# Nanobody against a *Herbaspirillum* secreted protein: the interface, one replacement at a time

The target is a secreted protein from *Herbaspirillum*; the sequence used may be only one domain of it.

Target sequence: MMSATIEQIAKCYLVLLTSLASSAERGEPIGDLPQVIANLCAKRMYEAGANELEIEDHFGARIKTYLDRTPECKKRYRSVLETAHLHILICTTLGQKIKRK

Starting nanobody, numbered sequentially from 1: QVQLVESGGGLVQAGGSLRLSCVVSGSISNYENLGWYRQAPGKQRELVAAIGTYGGTFYVDSVKGRFTISKDNAKKTVYLQMNSLKPEDTADYFCNLRMSPNRGQDVWGQGTQVTVSS

In silico complex, binder last:
């Protein structure tokens, strides 16, 4: 059940990401942490045997679900989530294109 | 149906600033992000910055702290504020719209040239 390990990694980093988004909404400085969390999650998932599609399915798509459920008035919260999502999307897209060539 | 028109390029001395604009015409309701790419002579086109519908941003390391992407939804315009310009920033800059869920269907502008003299 490799997907269970991959799912647990994604779940742990989603908790970190949503906690960071809450901090940003309170006005706390966050720097590059959304990107760092996304990179670490992807790295840990790769090390556990995930491919790019699994990273999107277990981490990227779940970030999108949180974005769609978050009230529009929480602009900083949503911005943090989308920063991480853009990073995953761009990394998975570039990785696929690079491998084919 | 959707068109992107870039403007704001030009000649500037190193250390200077430019603001690029990209006006989106047509109807866009399902897109992942808008972005700026650049292509120097003899090089491949590379991503510079991207912005999502919820305001999240992405920057390549070489421009972090110097470039800022932003958007004005009312004007359907995406901006790239470029500060502390270096000669290596010289390139043709292109606006891009990435559509969801069709990853292979991007919309590109025709580009605006940025030349940074030393």
């Amino acid at each position: 059940m490799m997907s269970a390990t991959i799912e647990q990694i994604a779940k742990c980093y989603l908790v970190l990401l949503t906690s960071l988004a809450s901090s940003a909404e309170r006005g706390e400085p966050i720097g590059d942490l959304p990107q760092v969390i996304a990179n670490l999650c992807a790295k840990r998932m790769y090390e556990a045997g995930a491919n790019e599609l699994e990273i999107e399915d277990h981490f990227g798509a779940r970030i999108k679900t949180y974005l769609d459920r978050t009230p529009e008035c929480k602009k900083r919260y949503r911005s943090v989530l989308e920063t991480a999502h853009l990073h995953i999307l761009i990394c998975t897209t570039l990785g696929q294109k690079i491998k084919r060539k | 149906q959707v068109q992107l028109v870039e403007s704001g390029g030009g000649l500037v001395q190193a250390g200077g600033s430019l603001r690029l604009s990209c006006v989106v015409s047509g109807s866009i309701s399902n897109y992942e992000n808008l972005g700026w790419y650049r292509q120097a002579p003899g090089k491949q086109r590379e991503l510079v910055a991207a912005i999502g519908t919820y305001g999240g941003t992405f920057y390549v390391d070489s421009v972090k702290g110097r470039f800022t992407i932003s958007k004005d939804n009312a004007k359907k315009t995406v901006y790239l504020q470029m500060n502390s310009l270096k000669p290596e920033d010289t390139a043709d800059y292109f606006c891009n719209l990435r559509m969801s869920p069709n990853r292979g269907q991007d919309v590109w502008g025709q580009g605006t040239q940025v030349t940074v003299s030393s």

Every structure and every effect below was computed by a structure prediction model that scored the interface, and none of it has been confirmed by experiment.

## The CDR2 loop against the target's helices

Step 1 combined two replacements in CDR2 of the nanobody, A50G/G52L. In the starting design, the parent here, Ala50 made only light contact with the target's Leu86 and Ile90, and Gly52 just grazed Glu82 and Leu86.

The pair is predicted to destabilize the complex strongly, so the parent was kept. The model could not place the variant reliably, which leaves no new contacts to compare. Leucine may be too bulky for the spot glycine occupied, but the two changes were made together and neither can be blamed alone.

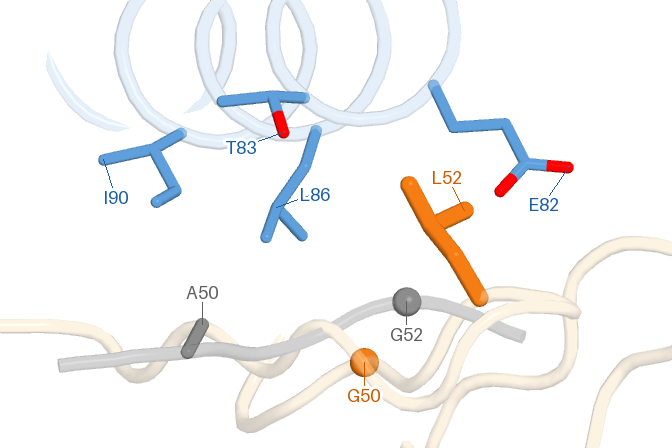
A50G/G52L in close-up, with the old side chains in gray, the new ones in orange and the target's Glu82, Thr83, Leu86 and Ile90 in blue. Only one of the repeated predictions is pictured each time, with dashes for its possible hydrogen bonds; the text goes by what most predictions agree on, which may be fewer bonds.

Step 2 was Y54I, further along CDR2. Tyr54 packed against the target's Leu67, Arg78 and Glu82, hydrogen-bonded to Asp68 through its side chain, and hydrogen-bonded to Glu82 through its backbone.

This replacement is predicted to be deleterious, by a clear margin, and the parent stayed in place. No trustworthy pose came out for Ile54. Isoleucine is greasy but has neither an aromatic ring nor a hydroxyl, and losing one or both probably hurt.

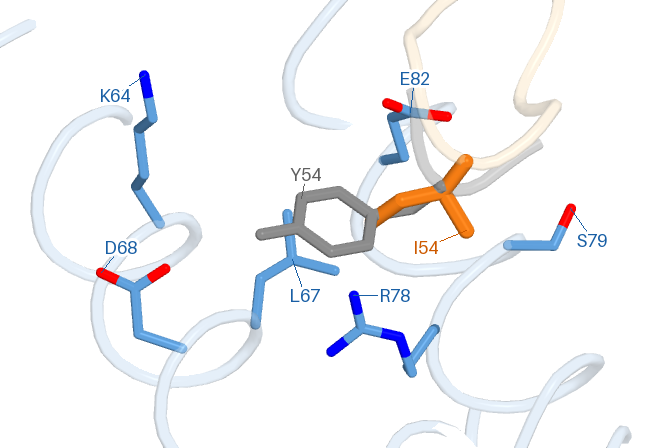
Y54I in close-up, with the target's Leu67, Asp68, Arg78 and Glu82 among the residues drawn.

Step 3 returned to the same tyrosine of the same parent with Y54F, which keeps the ring and removes only the hydroxyl. The contacts at stake were those just described.

The change is predicted to be neutral, and the parent was not replaced. Phe54 still packed on Leu67, Arg78 and Glu82 and kept the backbone hydrogen bond to Glu82; only the bond to Asp68 disappeared. Set beside Y54I, this suggests that the aromatic ring matters more here than the hydroxyl.

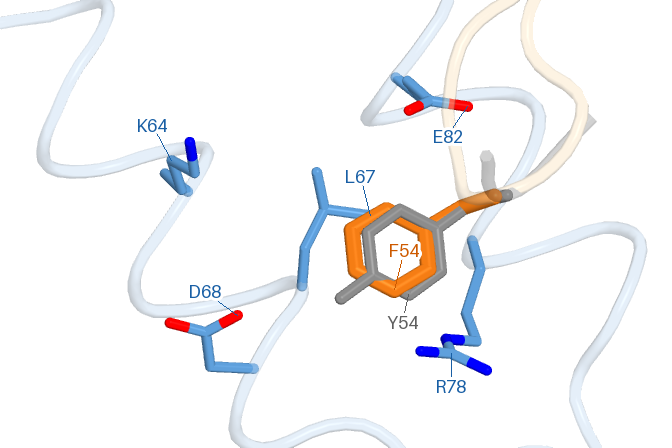
Y54F in close-up, with the target's Leu67, Asp68, Arg78 and Glu82 among the residues drawn.

Step 4 was I51E. Ile51 of the nanobody made only slight contact with Leu86 on the target.

A loss is predicted, plain though not among the largest, and the parent carried on unchanged. The variant's pose was too uncertain to read contacts from. A likely reason is that glutamate brings a negative charge to a place where the neighbor is a greasy leucine.

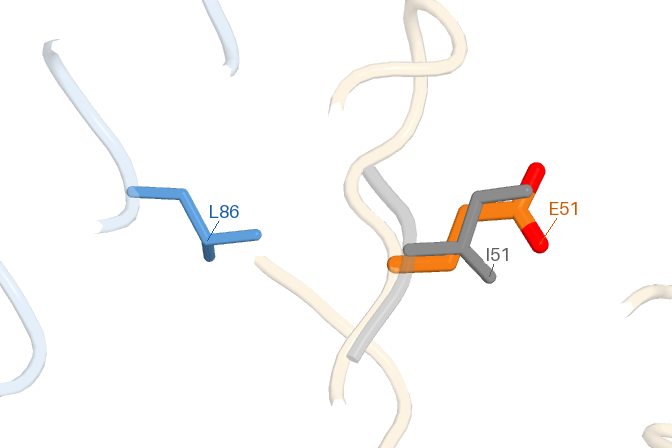
I51E in close-up, with the target's Leu86 drawn.

Step 5 was F58K, at the far end of CDR2. Phe58 packed on the target's His87 and Ile90.

The replacement is computed to be highly unfavorable, and the parent was retained. Lys58 had no dependable placement. Lysine's flexible, charged chain is probably a poor substitute for an aromatic ring lying against Ile90 and His87.

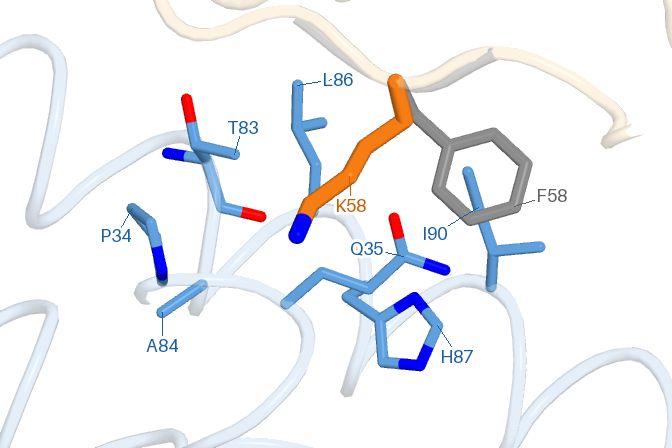
F58K laid onto the earlier design's pose, with the target's Leu86, His87 and Ile90 among the residues drawn.

Step 6 was T53R. Thr53 contributed a hydrogen bond from its backbone to the target's Glu82, and its side chain had no listed contact.

Here a large gain is predicted, and T53R became part of the new parent. Arg53 made the same backbone hydrogen bond to Glu82, while Tyr54 next door lost its side-chain bond to Asp68. The listed contacts therefore do not explain the improvement. Attraction between arginine's positive charge and the acidic Glu82 is plausible, but no salt bridge was reported.

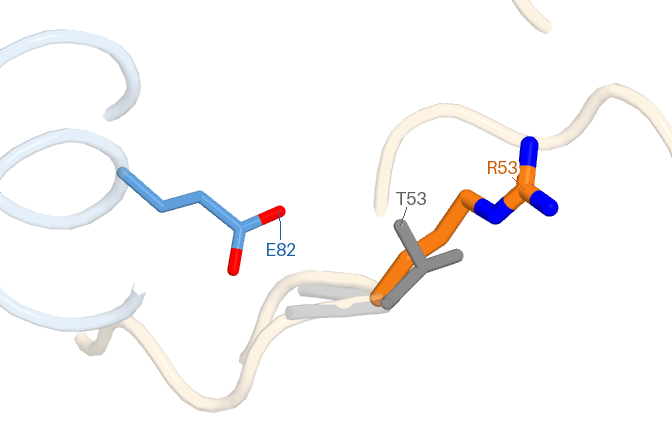
T53R in close-up, with the target's Glu82 drawn.

Step 7 put I51F/Y54L on the Arg53 parent. Ile51 still only brushed Leu86, and Tyr54 still packed on Leu67, Arg78 and Glu82, with its backbone bonded to Glu82.

Together the two are predicted to be strongly deleterious, and the Arg53 parent stood. Neither new side chain could be positioned with confidence. Leucine removes the ring at position 54, which would fit the earlier pattern there, but this step alone cannot separate that from the effect of Phe51.

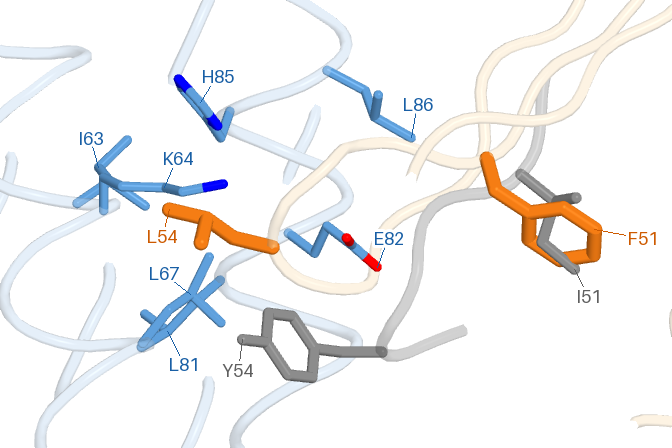
I51F/Y54L laid onto the earlier design's pose, with the target's Leu67, Glu82 and Leu86 among the residues drawn.

## CDR2 together with the CDR3 loop

Step 8 paired a CDR2 change with one in CDR3, G55D/G104R. Gly55 gave a backbone hydrogen bond to the target's Glu82, and Gly104 had no steady contact with the target.

The pair is predicted to stabilize the complex, a clear gain, and both replacements went into the new parent. Asp55 bonded through its backbone to Ser79 as well as Glu82; Arg104 still touched nothing steadily. The additional bond to Ser79 may have helped, but the two changes were never tested apart, so the credit cannot be assigned.

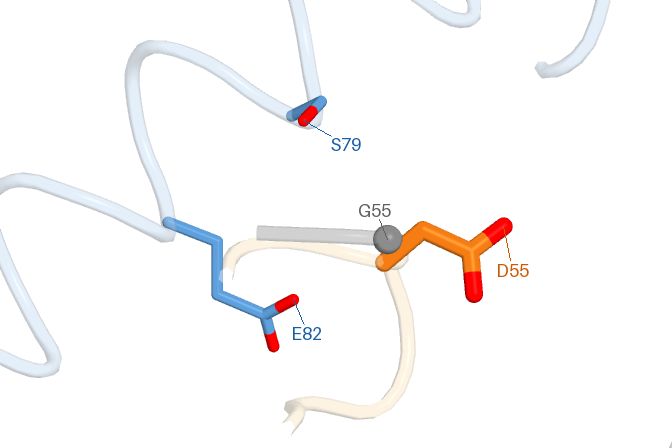
G55D in close-up, with the target's Ser79 and Glu82 drawn.

Step 9 was R103M, also in CDR3. In the current parent, Arg103 lay against Lys97 of the target.

The effect is predicted to be neutral, and the parent was left as it was. Met103 had no steady contact with the target. Arginine and lysine are both positively charged, so the contact that vanished was probably worth little.

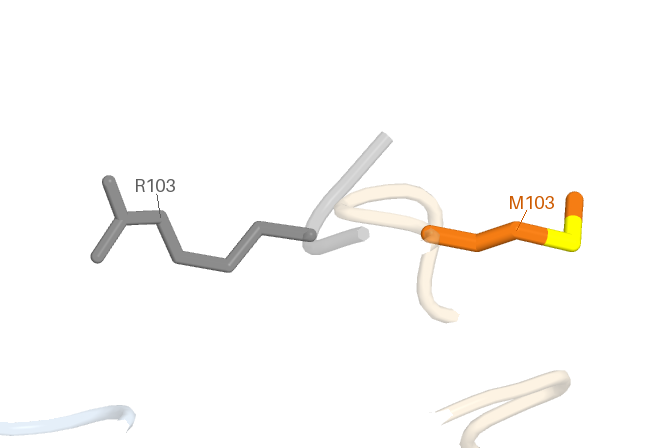
R103M, with the old binder laid onto the new pose and no target residue close enough to be drawn.

Step 10 went back to CDR2 with Y54K. Tyr54 in this parent packed on Leu67, Arg78 and Glu82 and held its backbone bond to Glu82.

Lysine is predicted to destabilize the complex severely, and the parent was kept. No reliable pose was found. Two acidic target residues, Asp68 and Glu82, are close by, yet a positive charge apparently did not make up for the missing ring.

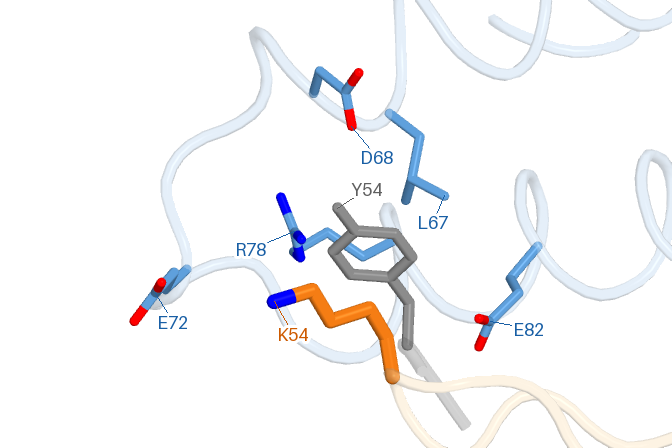
Y54K in close-up, with the target's Leu67, Asp68, Arg78 and Glu82 among the residues drawn.

Step 11 was R103G, which removed the whole side chain that had rested on the target's Lys97.

Again the replacement is computed to be neutral, with no change of parent. Gly103 made no steady contact. Since methionine and glycine gave the same answer, the side chain at position 103 seems to matter little in the model.

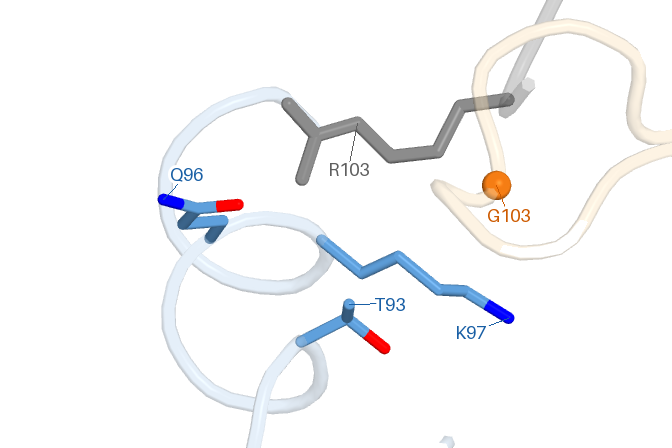
R103G in close-up, with the target's Thr93, Gln96 and Lys97 drawn.

## CDR1 and the center of CDR2

Step 12 joined a CDR1 change to a CDR2 change, E32N/Y54L. Glu32 formed a salt bridge with the target's Lys64 in this parent, and Tyr54 had its usual packing on Leu67, Arg78 and Glu82 plus the backbone bond to Glu82.

A large loss is predicted, and the parent was not updated. The pose was not dependable. Asparagine has no charge to pair with Lys64 and leucine has no ring, so either change could be responsible, and this step does not tell them apart.

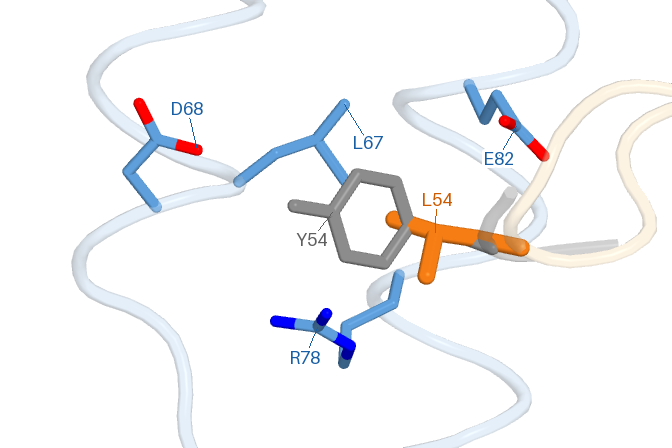
Y54L from the E32N/Y54L pair in close-up, with the target's Leu67, Asp68, Arg78 and Glu82 drawn.

Step 13 was A50D. Ala50 was the small residue in light contact with Leu86 and Ile90 of the target.

Aspartate is predicted to be strongly deleterious here, leaving the parent unchanged, and the model could not settle on a position for it. The probable reason is a negative charge set against two greasy side chains.

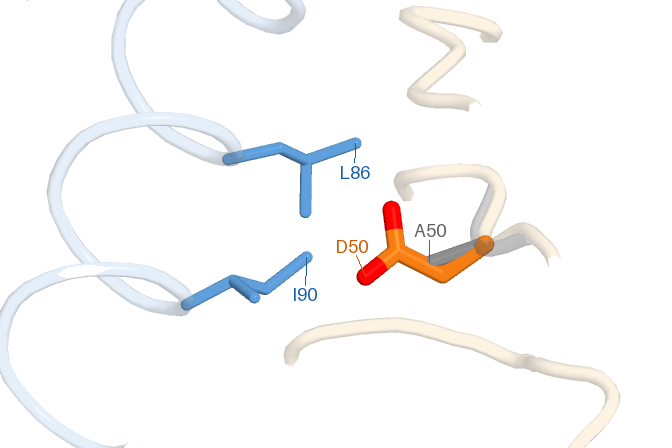
A50D laid onto the earlier design's pose, with the target's Leu86 and Ile90 drawn.

Step 14 tested Y54L by itself. The contacts at risk were again the packing on Leu67, Arg78 and Glu82 and the backbone bond to Glu82.

On its own, the replacement is predicted to destabilize the complex by a wide margin, and the parent held. Once more the pose was unreliable. Leucine, like isoleucine, is greasy without being aromatic, which is probably not enough at this position. Y54L alone thus suffices for a large predicted loss in this parent; what E32N added in step 12, or I51F in step 7, remains unknown.

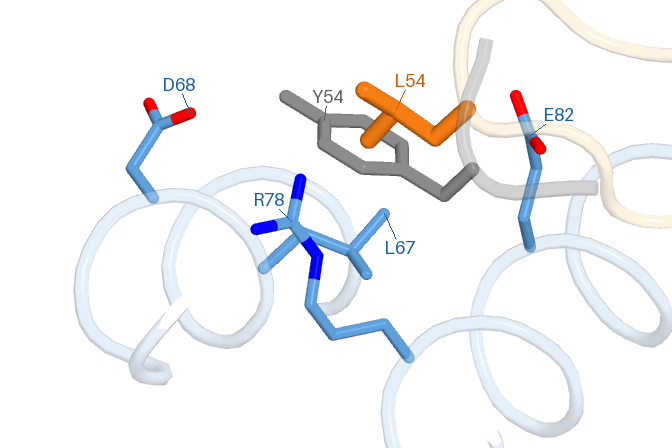
Y54L in close-up, with the target's Leu67, Asp68, Arg78 and Glu82 drawn.

Step 15 was G52N/R98E, one change in CDR2 and one in CDR3. Gly52 skimmed Glu82 and Leu86, while Arg98 sat near the target's Lys97, two positive charges close together.

The combination is computed to be very unfavorable, and the parent survived. No solid pose emerged. On charge alone, glutamate near Lys97 might have been expected to help, so the added bulk of Asn52 is a possible culprit, though the pair leaves this open.

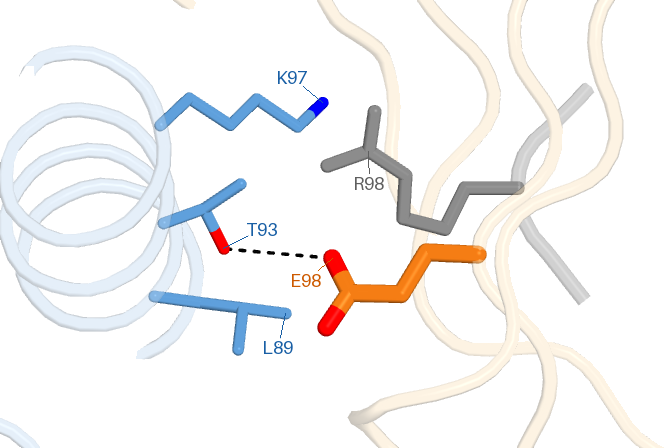
R98E in close-up, with the target's Leu89, Thr93 and Lys97 drawn.

Step 16 was Y54R, with the same tyrosine contacts on Leu67, Arg78 and Glu82 in play.

Arginine is predicted to cause a large loss, and the parent remained. Its placement was not trustworthy. As with lysine, a long positive chain seems unable to replace the ring.

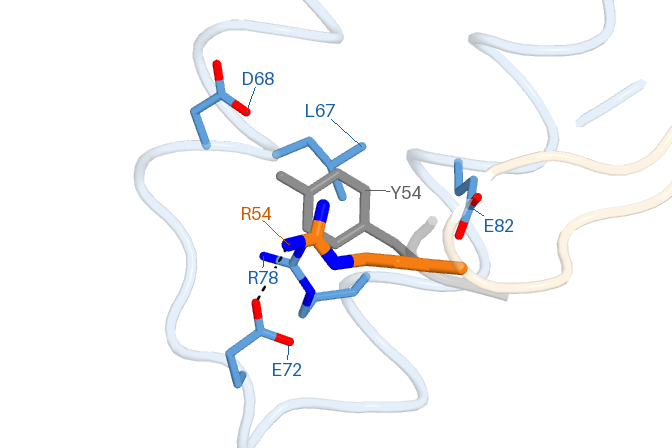
Y54R in close-up, with the target's Leu67, Asp68, Arg78 and Glu82 among the residues drawn.

Step 17 was G52W, which put the largest side chain where glycine had only grazed Glu82 and Leu86.

A severe loss is predicted, and the parent did not change. The model offered no confident arrangement. Crowding is the likeliest explanation, and this time no second replacement clouds the result.

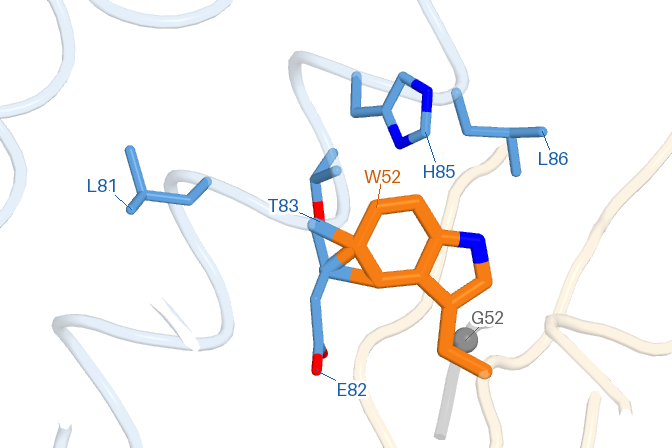
G52W in close-up, with the target's Glu82, Thr83 and Leu86 among the residues drawn.

## CDR1 over the leucine-rich helix surface

Step 18 was N33Y. Asn33, in CDR1, packed on the target's Leu86.

The replacement is predicted to be beneficial, a clear gain, and it joined the parent. Tyr33 packed on Leu86, Leu89 and Ile90, while Pro101 in CDR3 gave up its contact with Leu89. A larger, aromatic side chain probably covers this greasy patch better than a small polar one.

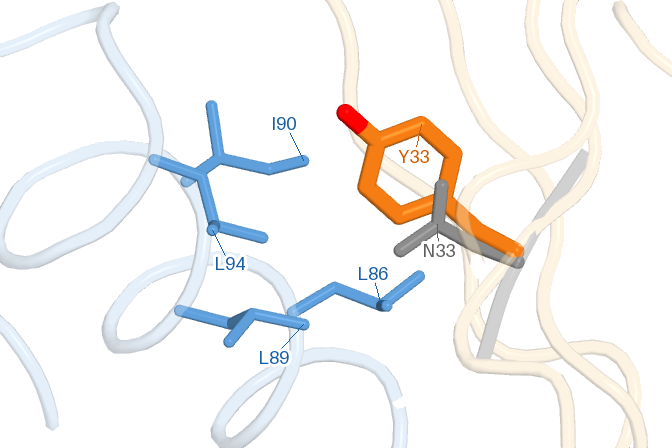
N33Y in close-up, with the target's Leu86, Leu89, Ile90 and Leu94 drawn.

The best design overall was therefore the last parent, carrying N33Y, T53R, G55D and G104R. Its predicted gain over the starting design is large, and its modelled interface is confident.

Final nanobody: QVQLVESGGGLVQAGGSLRLSCVVSGSISNYEYLGWYRQAPGKQRELVAAIGRYDGTFYVDSVKGRFTISKDNAKKTVYLQMNSLKPEDTADYFCNLRMSPNRRQDVWGQGTQVTVSS

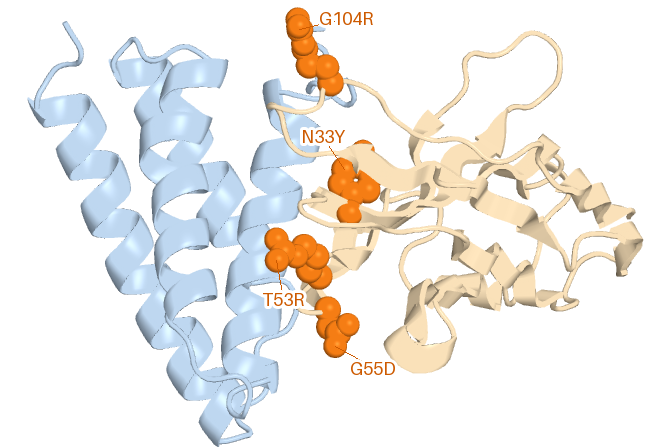
The whole final complex, with the target in pale blue, the binder in pale orange and the side chains that differ from the start as orange spheres.

## What this target wants from a binder

The predictions favor a nanobody that lays aromatic side chains on the target's helices and keeps CDR2 slim where it passes closest. Position 54 is the clearest case: Tyr and Phe scored alike, while Ile, Leu, Lys and Arg all lost, so the advice is to keep a ring against Leu67, Arg78 and Glu82. Phe58 on His87 and Ile90 looks similar, though only Lys was tried there. At position 33, Tyr is favored over Asn for covering Leu86, Leu89 and Ile90.

Around Leu86, small or greasy residues are the safer choice. Asp at 50 and Glu at 51 were both unfavorable, and Trp at 52 was strongly so. Leu and Asn at 52 also failed, but only in pairs, so the case for glycine there is strong without being complete.

Arg53 is favored for reasons the contacts do not show. Asp55 and Arg104 are favored only as a pair. The backbone hydrogen bonds from CDR2 to Glu82 and Thr83 are worth preserving, as they run through the final model. Glu32, facing Lys64, is a sensible residue to keep, though its removal was never tested alone, and the same doubt covers Glu at 98. Position 103 appears free to vary.